The target is 6-carboxy-5,6,7,8-tetrahydropterin synthase, and the starting design is a nanobody that lies across several of its strands and the adjoining loops. All structures and outcomes here come from computation, not measurement.

Target: MFTLGVRDHVMIAHSFRGEIFGPAQRLHGATYVVDVEFKRRALDDDGLVVDIGLAHQALKAALEPLAYRNLDDLPEFAGRNTTTEFLARHIHGRMAAAIDAGDLGASASGIDAIRIVLHESHVAWAAFEGPVGDAARAG

Starting nanobody: QVQLQESGGGLVQAGGSLRLSCAASGNTSDLISLGWYRQAPGKEREFVAAIDLDGNTIYADSVKGRFTISRDNAKNTVYLQMNSLKPEDTAVYYCASTRGDYWGQGTQVTVSS

Structure prediction before any mutation:
């Protein structure tokens, strides 16, 4: 598939419940480098996967509700550990919704999948990949 | 590679103030966000505050209203202004990237009653 990627970052604070998390059970700051990869089997009529400017804007909007917050205080995450894996899937859902709302342009409904990568550091990351747009509705 | 060096710690009476500095050197283009952590004797290291490139901040509840984090991007330096200090603020204070990649050696803050 053809791929177009955009990158941003998000700084949050959070804590996790469970003895397995050790020190992360206490409030700590985290800054993720966030990659969004749009995947398409066929280019649109303009030869694009997606408009890069609109892709950046959509990613920024998807991160805004998380940015500079203690995620433990967000009601939508109550009772959940906001692990790197969990946040990757959450951001995927927001990006999928942005496609459905037309925020990435009309041809973006032809995007087949999105992969979200959250880099905890330069040596560790978690990702979520899933279908979006017409591919999600066809399945 | 990045080096972080804290300074400005010392002994202060309760109610007093200190200003900590964290100077970053090396390949600082990869530093997106910097923060302060502290570790009191016999306790786990805890988050204090963080600041990103644009000056947006997060504070732990225990320091809100008393501590202010700021940065000078031209000097690659982050500051922690600590006011209304309490004996509970006694700890070694560490500067760190919020991605966990880089840590300073720490500076001691002692608040006497």

Numbering is sequential along each chain, not by an antibody scheme. The binder's CDR1 meets target His9 and Thr31, CDR2 covers Met11 to Ala13 and Tyr68, and CDR3 reaches Ala30, Thr31 and Ser121. Framework residues Tyr37, Glu44 and Phe47 rest against the target's Arg26 to Gly29. Each design mutates the incumbent, the best binder so far.

## Design 1: I32V/I58N

Binder Ile32 touches target His9 and Thr31, while Ile58 lies against target Met11, Ile12, Ala13 and Tyr68. Predicted affinity falls sharply, and no reliable complex emerges. A polar amide probably suits the largely hydrophobic patch at position 58 poorly, though shortening Ile32 may also matter.

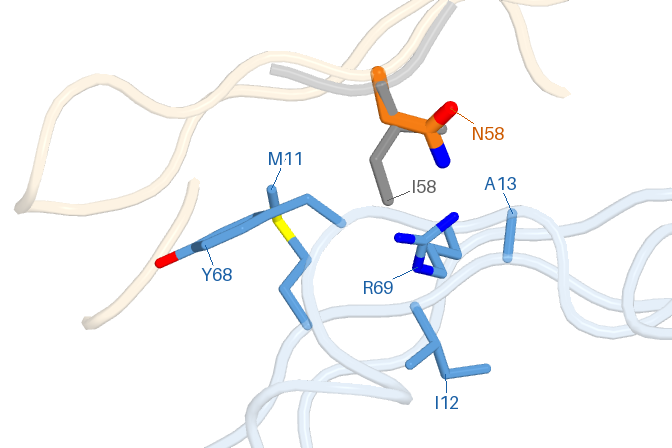
I58N laid onto the earlier pose near target Met11, Ile12, Ala13 and Tyr68, with the old side chain gray, the new one orange and target residues blue. Throughout, dashed lines are the polar contacts of just the one model drawn; the description keeps to bonds found in a majority of the models.

## Design 2: A50G/N56L

Binder Ala50 contacts target Met11, and Asn56 hydrogen-bonds to target Tyr68. This is a far poorer predicted binder, with no dependable placement. Losing the methyl group or replacing the amide with a greasy branch could be responsible.

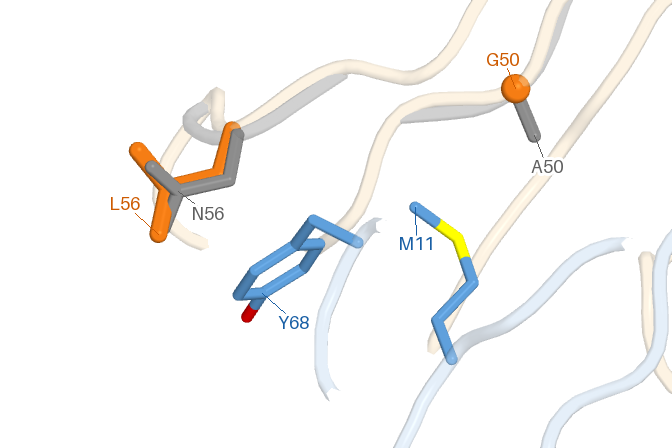
N56L and A50G beside target Met11 and Tyr68.

## Design 3: I58N/R99S

Binder Ile58 covers the hydrophobic patch, and Arg99 touches target Thr31 and Ser121, bonding to the latter's backbone. Predicted affinity is much lower, and the pose is uncertain. Suspicion of Asn58 grows, although serine also gives up arginine's reach.

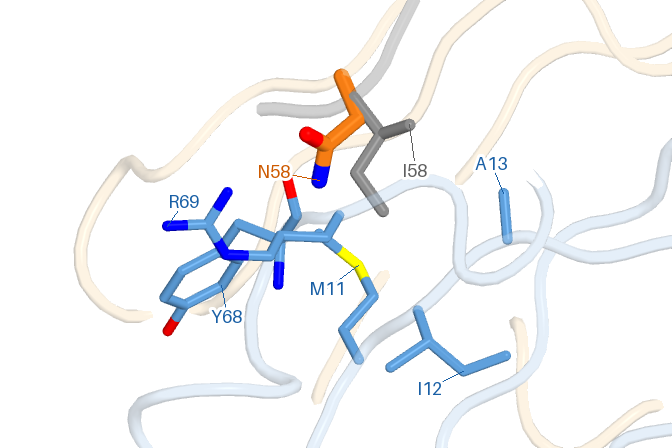
I58N overlaid on the earlier pose, with target Met11, Ile12, Ala13 and Tyr68.

## Design 4: A50I/I51F

Binder Ala50 sits against target Met11, which its neighbour Ile51 only grazes. Predicted affinity drops steeply. Two larger side chains may crowd or distort CDR2, but there is no trustworthy pose to show it.

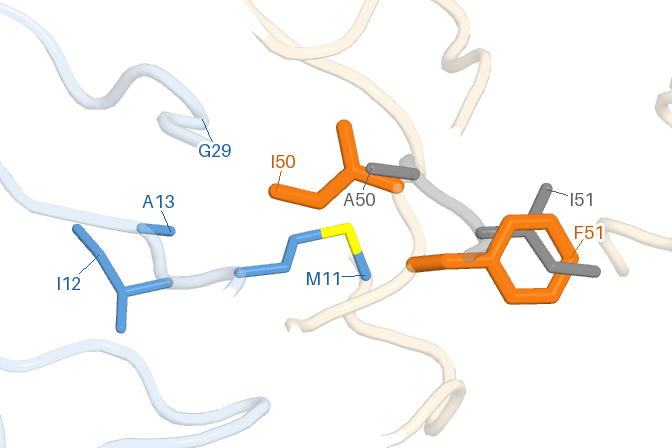
A50I and I51F placed on the earlier pose, near target Met11, Ile12, Ala13 and Gly29.

## Design 5: I32D/I58L

The binder's Ile32 rests on target His9 and Thr31, and its Ile58 on the patch around Ile12. The result is a much poorer predicted binder. Leu58 keeps most of the patch, but Asp32 merely brushes target Val33, and binder Ser33 stops packing against Thr31. This points to the charge at position 32 disrupting CDR1, without isolating it.

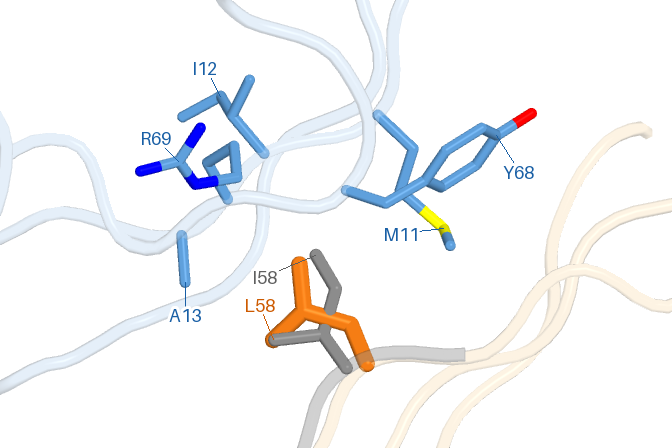
I58L among target Met11, Ile12, Ala13, Tyr68 and Arg69.

## Design 6: I32A/N56R

Binder Ile32 supplies packing against target His9 and Thr31, and Asn56 a hydrogen bond to target Tyr68. Predicted affinity is far lower, with no convincing binding arrangement. Alanine may be too short for its site, arginine too bulky, or both.

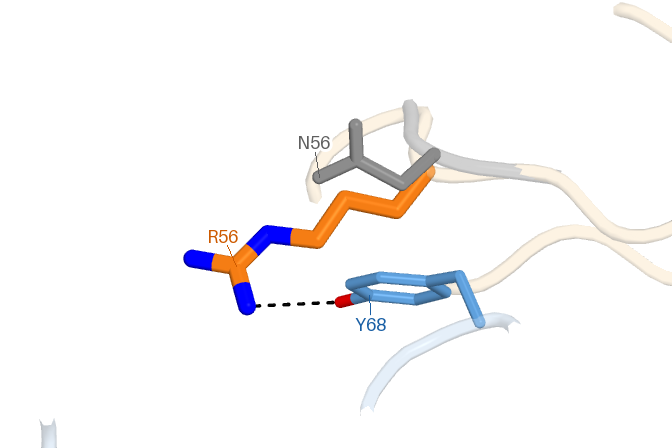
N56R next to target Tyr68.

## Design 7: T98E

Binder Thr98 touches target Ala30 and hydrogen-bonds to Thr31 through both backbone and side chain. Predicted affinity rises, making this the incumbent. Glu98 lies against target Gly29, while new hydrogen bonds join binder Asp30 to target His122 and binder Arg99 to the target's His119 backbone. Glutamate forms no salt bridge, so the benefit may come from the loops settling differently.

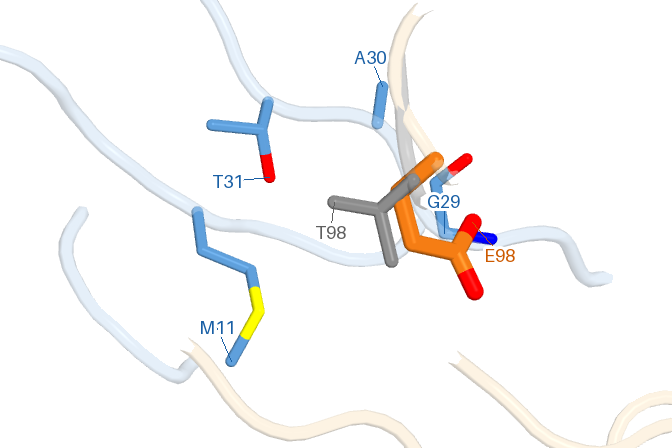
T98E with target Met11, Gly29, Ala30 and Thr31.

## Design 8: S33G/D52E

Binder Ser33 and Asp52 both touch target Met11, and hydrogen-bond to target Thr31 and Tyr68 respectively. Predicted affinity falls heavily, leaving the pose unresolved. Removing the hydroxyl or pushing the carboxylate outward could break closely spaced polar contacts.

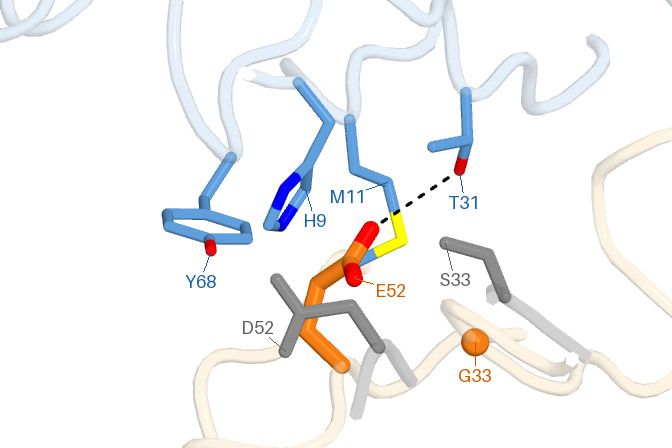
D52E and S33G near target His9, Met11, Thr31 and Tyr68.

## Design 9: D30A/S33A

Binder Asp30 hydrogen-bonds to target His122, and Ser33 to target Thr31. This design is a far poorer predicted binder. Ala30 makes no lasting contact, Ala33 only skims target Met11 and Thr31, and binder Arg99 loses its packing on Thr31. The missing hydrogen bonds are a likely cause, though their shares cannot be separated.

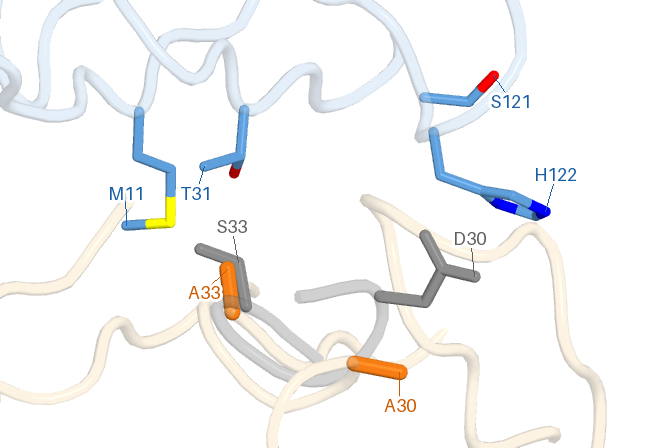
S33A and D30A with target Met11, Thr31, Ser121 and His122.

## Design 10: A50M/N56T

Binder Ala50 meets target Met11, and Asn56 bonds to target Tyr68. Predicted affinity is essentially unchanged, so the incumbent stays. Met50 additionally reaches target Gly29 and Ala30, and binder Asp52 gains a hydrogen bond to target His9. However, Thr56 touches Tyr68 without bonding, and binder Arg99 loses its bonds to the target backbone. Gains and losses plausibly cancel.

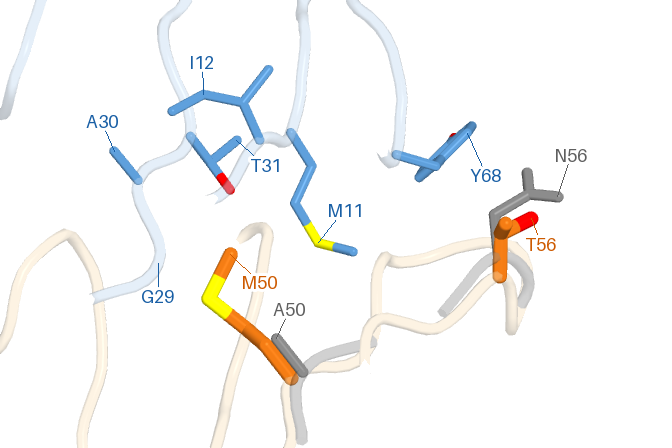
A50M and N56T beside target Met11, Gly29, Ala30 and Tyr68.

## Design 11: I58L/R99F

Binder Ile58 occupies the hydrophobic patch. Arg99 lies along target Thr31, Val33 and Ser121, bonding to the backbone of Thr31 and His119. Predicted affinity is higher, and both mutations are carried forward.

Phe99 spreads over target Thr31, Val33 and His119 to His122, and binder Gly100 gains a backbone hydrogen bond with target Glu120. Leu58 trades target Met11 for Arg69, and binder Ser33 also loses Met11. The broad ring probably fits this surface better than a flexible charged chain, though leucine may contribute.

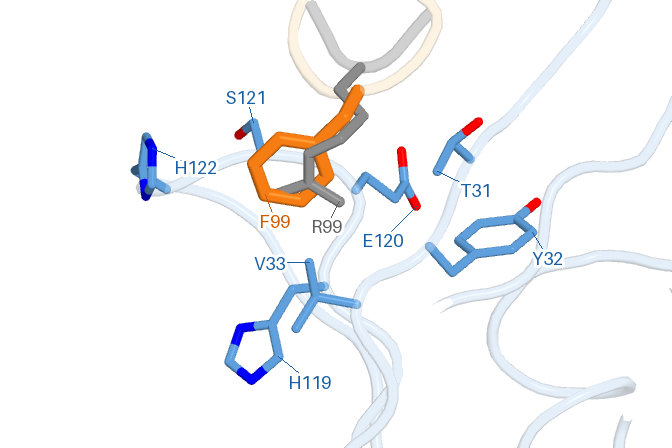
R99F against target Thr31, Val33 and His119 to His122.

## Design 12: S33L/F99S

Binder Ser33 bonds to target Thr31, beside the surface that Phe99 covers. Predicted affinity plunges, and the nanobody cannot be placed reliably. Leucine cannot replace the hydroxyl's bond, nor serine the ring's packing, and either loss might suffice.

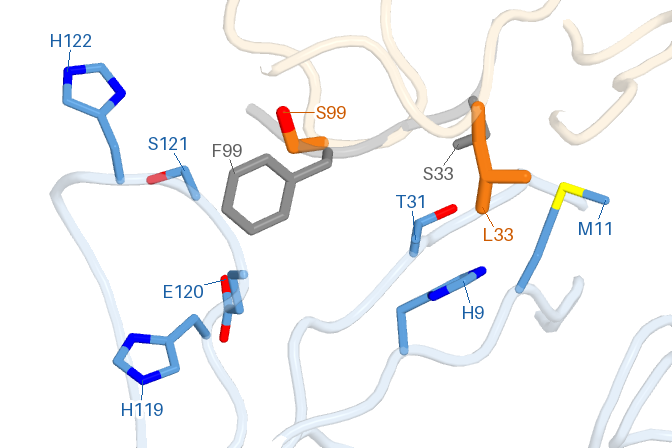
F99S and S33L near target His9, Met11, Thr31 and His119 to His122.

## Design 13: F99T

Binder Phe99 spans target Thr31, Val33 and His119 to His122. With this single mutation, predicted affinity falls. Thr99 retains only Ser121, the backbone bonds from binder Glu98 and Gly100 to target Thr31 and Glu120 disappear, and binder Asp61 approaches the like-charged target Asp73. The ring seems both to pack and to hold CDR3 in position.

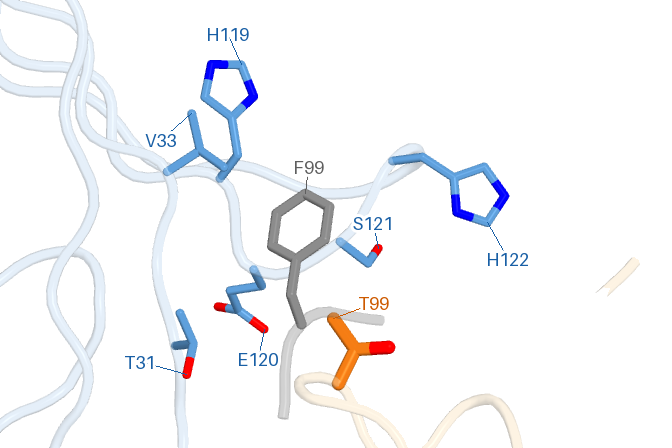
F99T with target Thr31, Val33 and His119 to His122.

## Design 14: A50L/F99L

Binder Ala50 contacts target Met11, while Phe99 bridges the target strands bearing Thr31 and Ser121. The pair gives a poorer predicted binder. Leu50 adds target Gly29, but Leu99 packs only against Val33 and Ser121, with a backbone bond to His122. Binder Ile32, Asp52 and Glu98 also lose some packing. Hydrophobicity alone may not replace the flat ring, although Leu50 could share the blame.

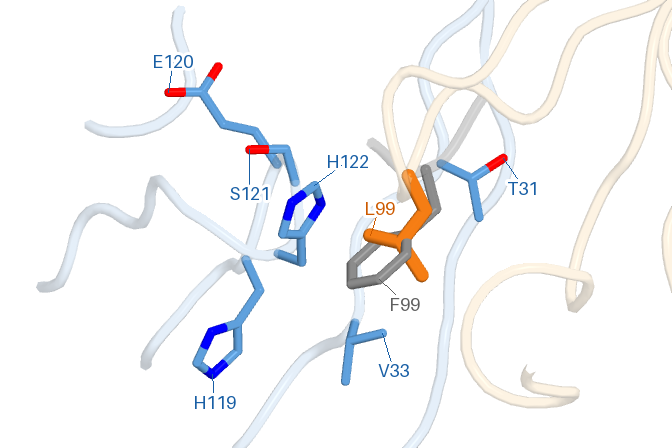
F99L beside target Thr31, Val33 and His119 to His122.

## Design 15: L53V/N56G

Binder Leu53 has no consistent target contact, while Asn56 touches and bonds to target Tyr68. Predicted affinity rises, and this becomes the incumbent. Val53 grazes target His9, Gly56 scarcely meets target Met11 and Tyr68, and binder Asp54 gains a hydrogen bond to His9. The mutated residues' own contacts do not explain the gain; glycine may let the turn bring Asp54 into reach.

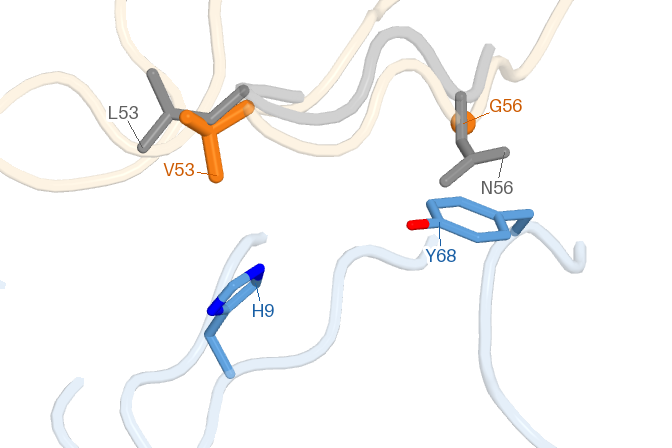
N56G and L53V near target His9 and Tyr68.

## The resulting design

Design 15 is the best overall. It carries L53V/N56G/I58L/T98E/R99F, has a confidently modelled interface, and is a far better predicted binder than the start.

Final nanobody: QVQLQESGGGLVQAGGSLRLSCAASGNTSDLISLGWYRQAPGKEREFVAAIDVDGGTLYADSVKGRFTISRDNAKNTVYLQMNSLKPEDTAVYYCASEFGDYWGQGTQVTVSS

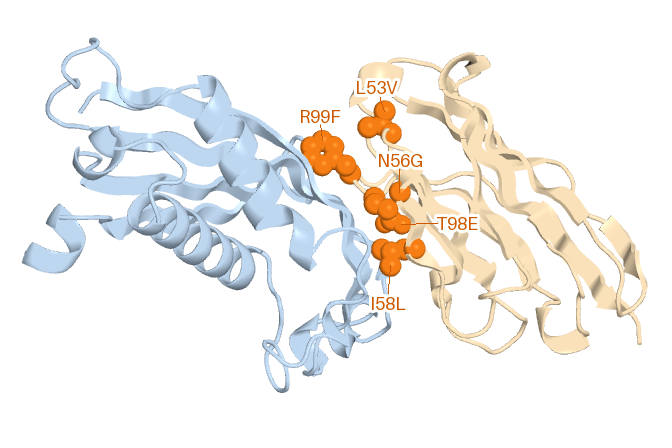
The final complex, with the target pale blue, the binder pale orange and side chains that differ from the start as orange spheres.

## What this target wants

In CDR3, the predictions favor a broad aromatic side chain at binder position 99, where phenylalanine covers target Thr31, Val33 and His119 to His122, and glutamate at 98. Only these two preferences are supported by single mutations.

In CDR2, they favor leucine or isoleucine at 58, against target Ile12, Ala13 and Tyr68, and glycine at 56 together with valine at 53. Binder Asp52 and Asp54 supply hydrogen bonds to target Tyr68 and His9. Alanine suffices at 50, with methionine tolerated alongside Thr56.

In CDR1, they favor keeping hydrophobic Ile32 and the small hydroxyl of Ser33 against target Thr31: every paired change involving either has far lower predicted affinity. Framework Tyr37, Glu44 and Phe47 still hold the target's Arg26 to Gly29 stretch, including a salt bridge from Glu44 to Arg26, but alternatives there are untested.

The predictions argue against small polar residues at 99 and, less certainly because they come in pairs, against asparagine at 58, charge at 32, and leucine or arginine at 56.